The target is a universal stress protein, or possibly one domain of it, from an unclassified Haladaptatus. The site combines an exposed β-strand, a neighboring helix and nearby loops.

Target sequence: MRILVAIDSSECSFTALSYALDLYEMGGVELDVVHVTDFKTDATEALVAKAREMLADAGIDTEPEVVTNLGLDTPKASVRVGQRIVELATERGADQIVVGRHGETGMLEKIILGSTSETVVKGAEIPVTVIPA

Starting design, a 90-residue minibinder: QVLPDTDIEKILGLTALLSGKDKYSGIPIITIFPVRVGDKTATAEMVIDKEGLTLSIFLPDGRVAEVSAKKDDKETYTDVYAKVKKKAAQ

The predicted pose of the binder on its target:
Amino acid sequence: MRILVAIDSSECSFTALSYALDLYEMGGVELDVVHVTDFKTDATEALVAKAREMLADAGIDTEPEVVTNLGLDTPKASVRVGQRIVELATERGADQIVVGRHGETGMLEKIILGSTSETVVKGAEIPVTVIPA
Amino acid sequence: QVLPDTDIEKILGLTALLSGKDKYSGIPIITIFPVRVGDKTATAEMVIDKEGLTLSIFLPDGRVAEVSAKKDDKETYTDVYAKVKKKAAQ
Repeated sequence: MRILVAIDSSECSFTALSYALDLYEMGGVELDVVHVTDFKTDATEALVAKAREMLADAGIDTEPEVVTNLGLDTPKASVRVGQRIVELATERGADQIVVGRHGETGMLEKIILGSTSETVVKGAEIPVTVIPA
Repeated sequence: QVLPDTDIEKILGLTALLSGKDKYSGIPIITIFPVRVGDKTATAEMVIDKEGLTLSIFLPDGRVAEVSAKKDDKETYTDVYAKVKKKAAQ
């Protein structure tokens, strides 16, 4: 099973990473950790370092990956990020996407999602696990 | 392009096992996935929280099929999934 985890600077995205690491420790899981952004900022190195530390604590040598070069045909950044997460999941043959719930701009049936999470859920054809806190 | 039931059940089972850990006991874990019901594709939603497991199917016609199991029940996530799919097909 391959799981793609998308992180940002939010606490809920790091709870999502912790959830995915617990799945990995149960065995039979390959884990891709990505940060998708239009461009790197000073905060990017800090969030990558935190994620690397969590991965190292679980015995994982793989680095968190920063993915940029997002298309410019979608004006809302959170939608661009969400679309890129879905594309990455397909490209890598992921069986599940794990994301945090952050921001508030929409609602999926019973659940309030941030714009990025809503975009991922609506665009993905594989299970999406959302961690609210 | 709906995942096979065996893959969905594996993901649901792993999620159910993790819901028992203390660090997740106060956090709802939500998994959303497409499911086939007859000739229709619907959206399924699994919520695991301190109360137990709820699996819902939101049909294109606006109907919602829903089955729950309490945390202390012996009912498996496979049983809940089979029940909600049967209910959705009615």

The binder's first strand paired with the target's strand at V128 and V130. Its first helix and the following loop covered the target's M1 and the helical face bearing Y19, D22, L23 and M26. All structures and effects here come from a prediction model, not from measurement, and real binding may differ.

Each variant mutated the binder and was compared with the reference, the best design up to that point.

The first variant was I32V. The binder's I32 lay against the target's L108 and V121 and made a backbone hydrogen bond with V128. Predicted affinity was essentially unchanged, so the reference stayed. Valine kept the bond and the V121 contact but no longer reached L108, suggesting that this extra reach contributed little.

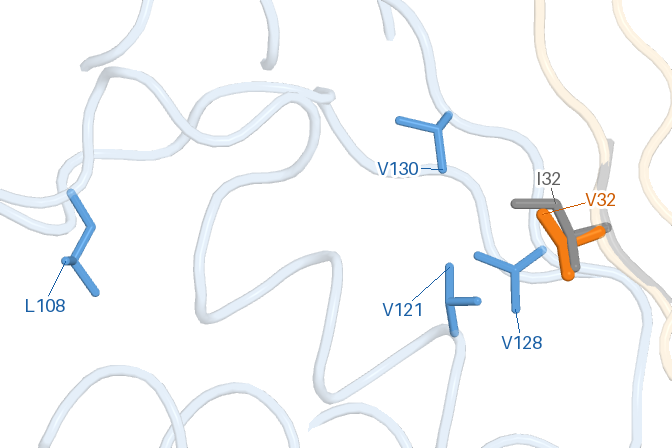
I32V beside the target's L108, V121, V128 and V130, with the old side chain gray, the new one orange and target residues blue. Dashes in these pictures mark polar contacts in a single prediction; the discussion ignores those that don't recur across predictions.

L14R changed a leucine in the binder's first helix that touched the target's M1, L23 and M26. It was predicted to improve binding and became the reference. Arginine stayed against M26 and hydrogen-bonded to the target backbone at L23 and G27. Carbonyls at the end of a helix often lack partners, and arginine could probably serve them while its long stem preserved some nonpolar contact.

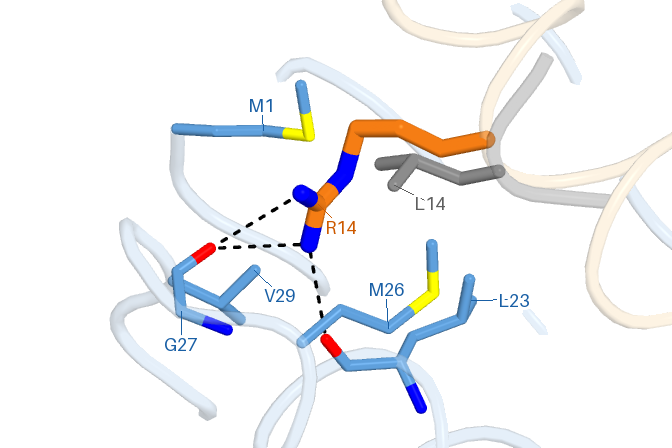
L14R with the target's M1, L23, M26, G27 and V29.

I29L, I30N and P34M came together along the binder's first strand. I29 touched the target's Y19 and I131, I30 paired with the backbone of V130, and P34 rested on E125. Predicted affinity fell sharply. The backbone pairing survived, but leucine lost I131 and methionine found no stable partner. Lost packing and asparagine's poor fit to strands may both have mattered.

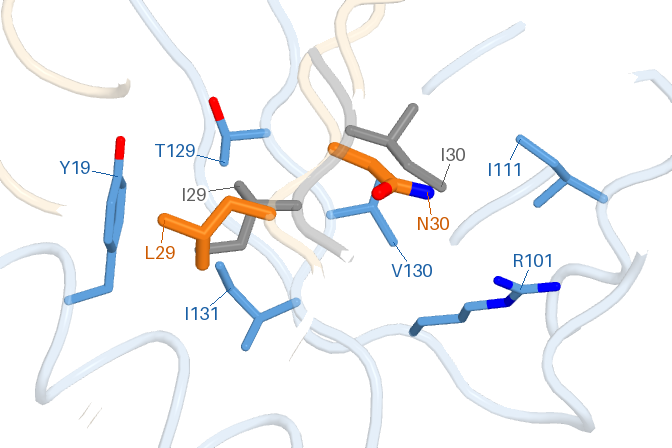
I30N and I29L near the target's Y19, V130 and I131.

Next came I27V, I30V and F33M. Besides I30's bond to the target's V130, these involved I27 against P132 and F33 against P127. The variant was expected to reduce affinity. All the new residues kept those partners, although the binder's I11 lost the target's M1 and its P28 lost P132. The replacements may have filled the interface less snugly, but their effects could not be separated here.

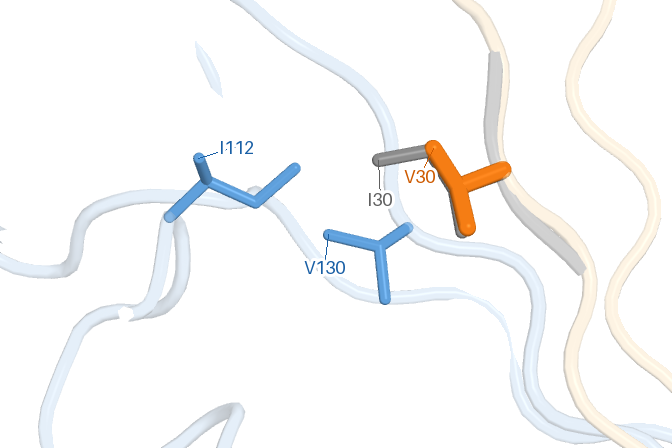
I30V with the target's I112 and V130.

S19P, P28L and I29V altered a serine hydrogen-bonded to the target's Y19, a proline against P132, and the isoleucine touching Y19 and I131. The combination was predicted to impair binding severely, and the binder could no longer be placed reliably. Proline lacks the backbone NH that a helix uses, making S19P a plausible contributor, though it was not tested alone.

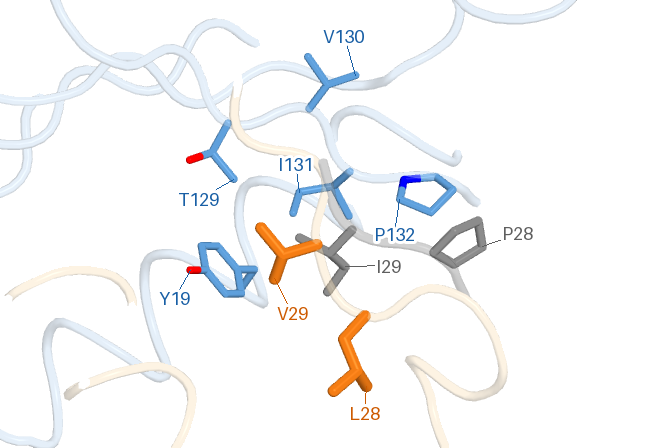
I29V and P28L near the target's Y19, I131 and P132.

I30V was then tried by itself, at the position paired with the target's V130. It was computed to be unfavorable. Valine retained the backbone bond and even touched the target's I111, so the contacts did not explain the decline. This mutation could, however, account for some of the earlier loss with I27V and F33M.

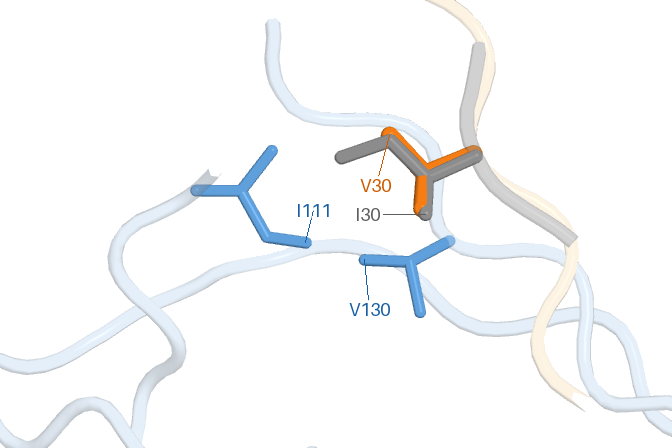
I30V beside the target's I111 and V130.

Another variant combined Y24M, I30S and T31S. The binder's Y24 leaned on the target's Y19 and hydrogen-bonded to D22, I30 paired with V130, and T31 hydrogen-bonded to T129. Predicted affinity fell. Both serines kept their bonds, whereas methionine held on to Y19 but had no hydroxyl for D22. Elsewhere, contacts shifted, with the binder's R14 leaving the target's M26. The missing D22 bond and two weaker strand formers were possible causes.

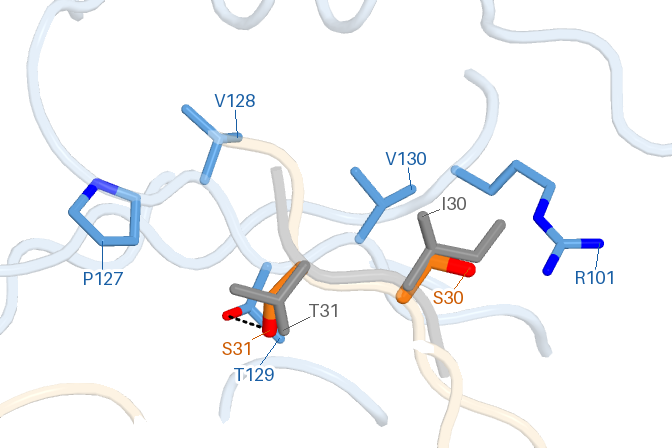
I30S and T31S near the target's T129 and V130.

Y24Q changed only the tyrosine that engaged the target's Y19 and D22. It was predicted to diminish binding. Glutamine made no lasting contact, the binder's neighboring K23 lost its salt bridge to D22, and R14 again left M26. Hydrogen-bonding ability alone was apparently insufficient: the rigid ring probably both covered the target's Y19 and aimed the hydroxyl at D22.

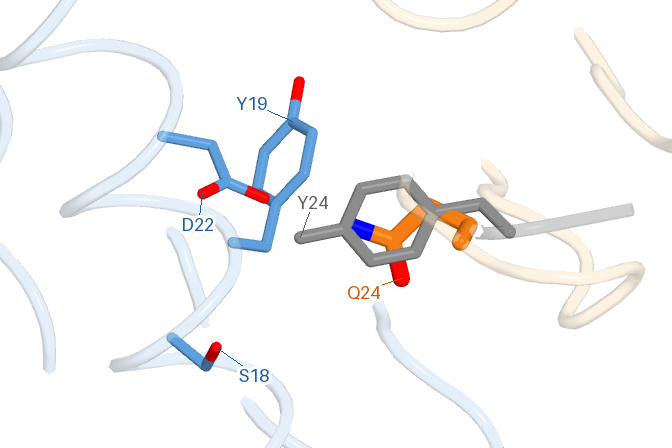
Y24Q with the target's S18, Y19 and D22.

Y24I, P28G and F33A replaced the same tyrosine, the proline on the target's P132, and the phenylalanine on P127. A large drop in affinity was predicted, and no dependable bound arrangement emerged. Removing three rings at once probably cost nonpolar surface and loosened the binder's loop, though no single mutation could be blamed.

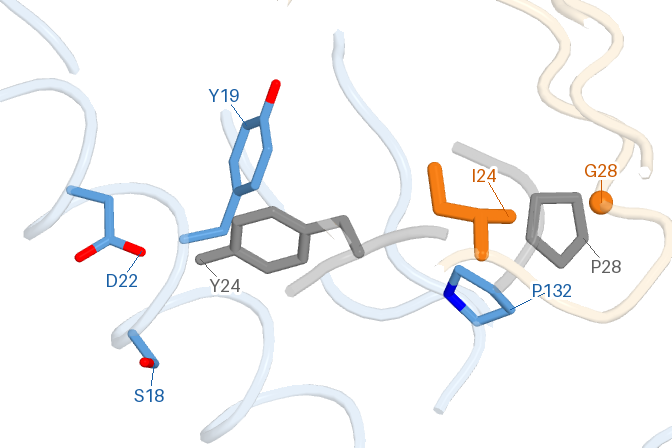
Y24I and P28G, overlaid on the reference pose, near the target's S18, Y19, D22 and P132.

F33D put an aspartate in place of the binder's ring against the target's P127. This was computed to be strongly unfavorable, again leaving the binder's position uncertain. Proline offers a nonpolar surface that suits an aromatic partner. A short carboxylate would cover little of it and would be costly to shield from water.

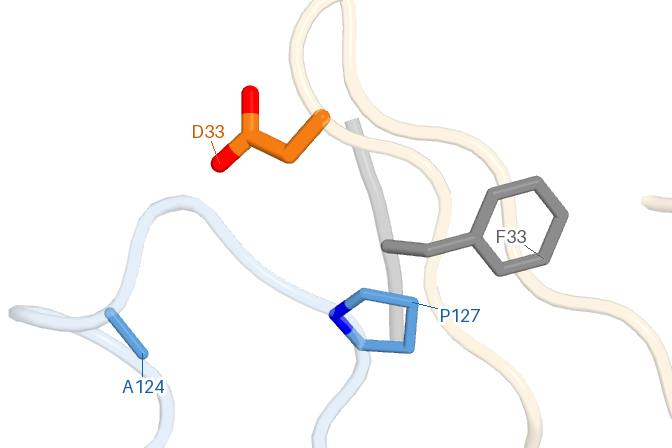
F33D, overlaid on the reference pose, beside the target's A124 and P127.

L17I, K23M and F33E followed. The binder's L17 only grazed the target's M26, K23 formed a salt bridge with D22, and F33 covered P127. The set was expected to reduce affinity greatly, and it gave no trustworthy complex. An acid at position 33 may have been enough, as with F33D, so little could be learned about the other two mutations.

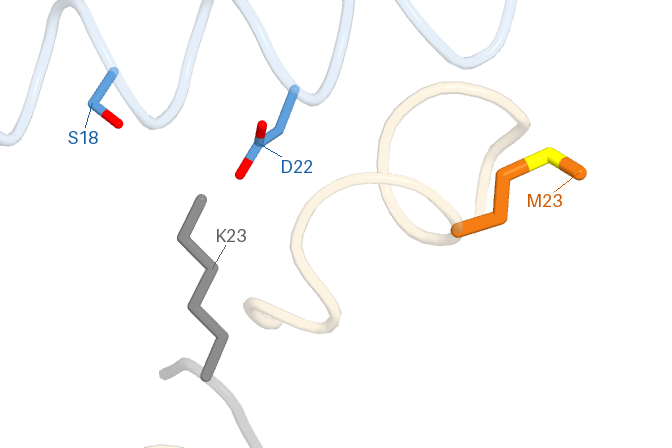
K23M, overlaid on the reference pose, with the target's S18 and D22.

S19Y, P28L and P34W enlarged binder residues that met the target's Y19, P132 and E125, respectively. The variant was predicted to impair binding. Leucine still touched P132, but tyrosine lost serine's hydrogen bond without finding another partner, and tryptophan merely brushed V121 and A124. The added bulk apparently found no pocket to fill.

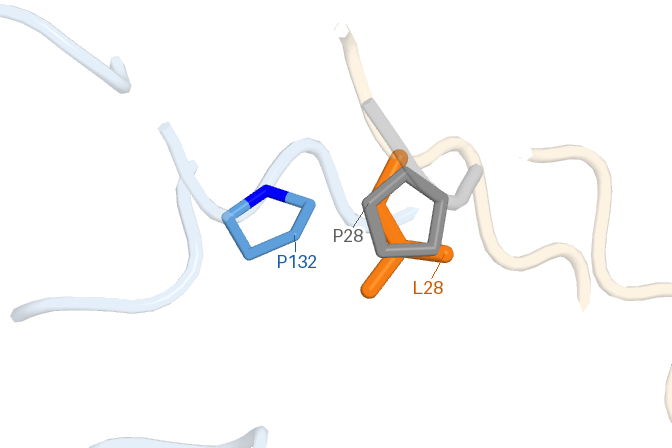
P28L beside the target's P132.

K23N, P28E and I29L changed the lysine paired with the target's D22, the proline on P132, and the isoleucine against Y19 and I131. Predicted affinity dropped steeply. Glutamate gained a salt bridge to the target's R101 but gave up P132, asparagine lost D22, and leucine once more missed I131. The new charge pair evidently did not offset the other changes. Both variants containing I29L fared very poorly in the predictions, hinting that isoleucine's branching suited this spot.

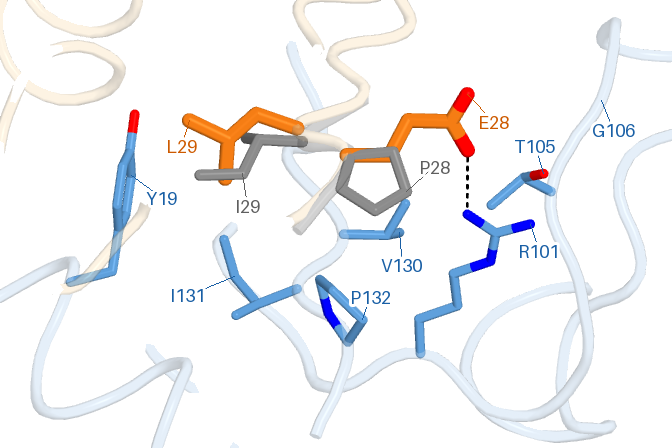
P28E and I29L near the target's Y19, R101, I131 and P132.

I11V, S19P and T31A were tried together. The binder's I11 sat among the target's M1, D95, Q96 and P127, while S19 and T31 hydrogen-bonded to Y19 and T129. These mutations were predicted to diminish binding greatly. Valine kept all of isoleucine's partners, but both hydrogen bonds disappeared, and contacts shifted elsewhere along the helix. The lost hydroxyls, or the proline's effect on the helix, seemed likelier causes than I11V.

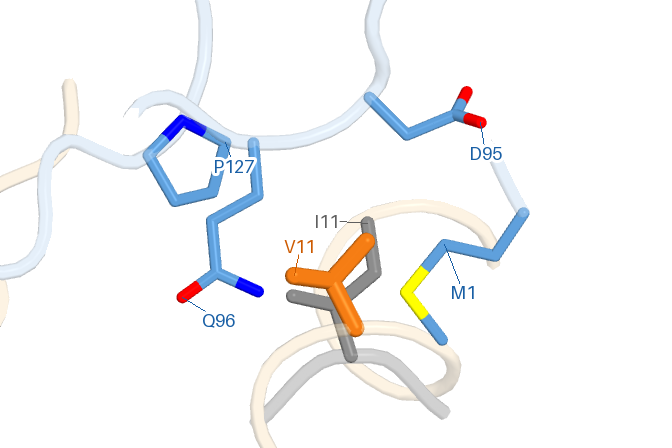
I11V with the target's M1, D95, Q96 and P127.

R14M, Y24F and I27V replaced the arginine bonded to the target backbone at L23 and G27, the tyrosine on Y19 and D22, and the isoleucine on P132. The result was computed to be highly unfavorable. Methionine touched M1, L23 and M26, as the original leucine had, while phenylalanine kept Y19 and valine kept P132. With nonpolar contacts largely preserved, the missing hydrogen bonds from positions 14 and 24 were the likeliest explanation.

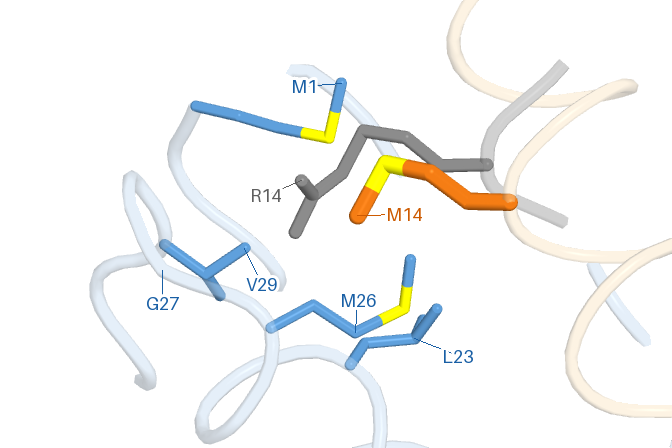
R14M with the target's M1, L23, M26, G27 and V29.

T31A, on its own, swapped the threonine hydrogen-bonded to the target's T129 for alanine. Predicted affinity fell a long way. Alanine made only glancing contact with V128 and T129, and this mutation could explain much of the loss in the earlier variant containing it. The serine variant had kept the bond and declined less despite its other mutations, which suggests that the hydroxyl mattered, perhaps alongside threonine's preference for strands.

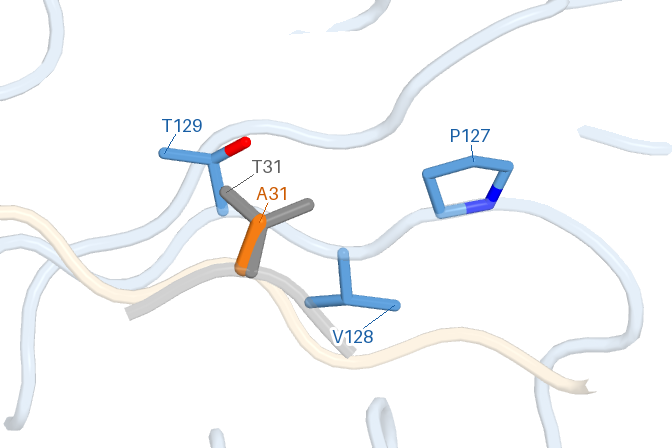
T31A beside the target's P127, V128 and T129.

L3P, D7L and T15N changed the binder's N-terminal loop and first helix. L3 touched the target's P127, D7 had no consistent partner, and T15 hydrogen-bonded to Y19 and Q96. The combination was predicted to boost binding substantially and became the reference. Proline stayed on P127, leucine gained contacts with D95 and P127, and asparagine bonded to Y19. The Q96 bond was lost, as were the binder's Q1 bond to E125 and I11 contact with M1. Replacing an acid near the target's D95 with a nonpolar side chain may have relieved repulsion while adding packing, but none of the three mutations was isolated.

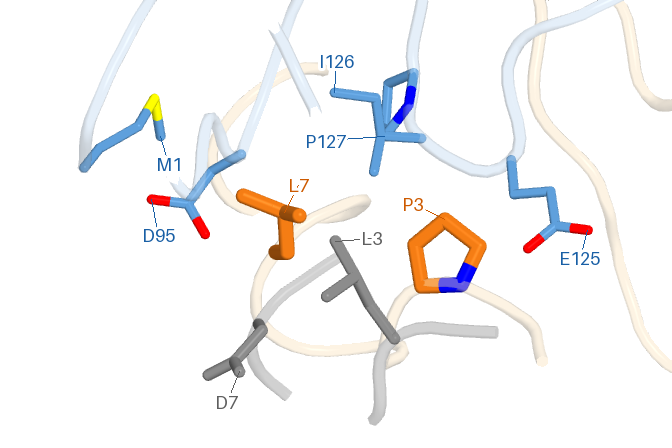
L3P and D7L near the target's M1, D95, E125, I126 and P127.

That variant was the best overall. It carried L3P, D7L, L14R and T15N, had a confidently modelled interface, and was expected to bind much more strongly than the starting design.

Final design: QVPPDTLIEKILGRNALLSGKDKYSGIPIITIFPVRVGDKTATAEMVIDKEGLTLSIFLPDGRVAEVSAKKDDKETYTDVYAKVKKKAAQ

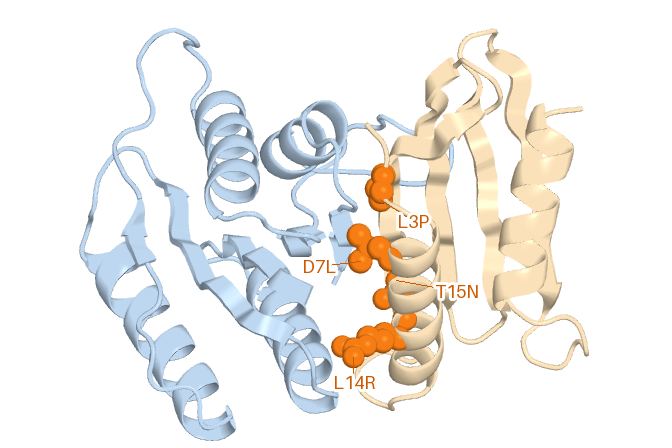
The final complex, with the target pale blue, the binder pale orange and side chains that differ from the start as orange spheres.

Taken together, the predictions favored a binder strand paired with the target's V128 and V130, with a threonine at position 31 to hydrogen-bond to T129 and a phenylalanine at 33 to cover P127. Isoleucine was preferred at 30 and, less certainly, at 29, against the target's Y19 and I131. Position 32 accepted either isoleucine or valine. The best design surrounded the target's P127 with further nonpolar side chains at binder positions 3, 7 and 11.

Along the target's helix, the predictions favored side chains that both make nonpolar contact and donate hydrogen bonds: arginine at 14 for the backbone of L23 and G27, and tyrosine at 24 for Y19 and D22. The best design also kept L18 on this face, lysines at 21 and 23 opposite the target's D22, and P28 against its P132, though none of these was tested alone.

The predictions argued against an acid at binder position 33, alanine at 31, glutamine at 24 and trimming the isoleucine at 30. With less certainty, because these came only in combinations, they also disfavored proline at 19, leucine at 29 and bulky residues at 34.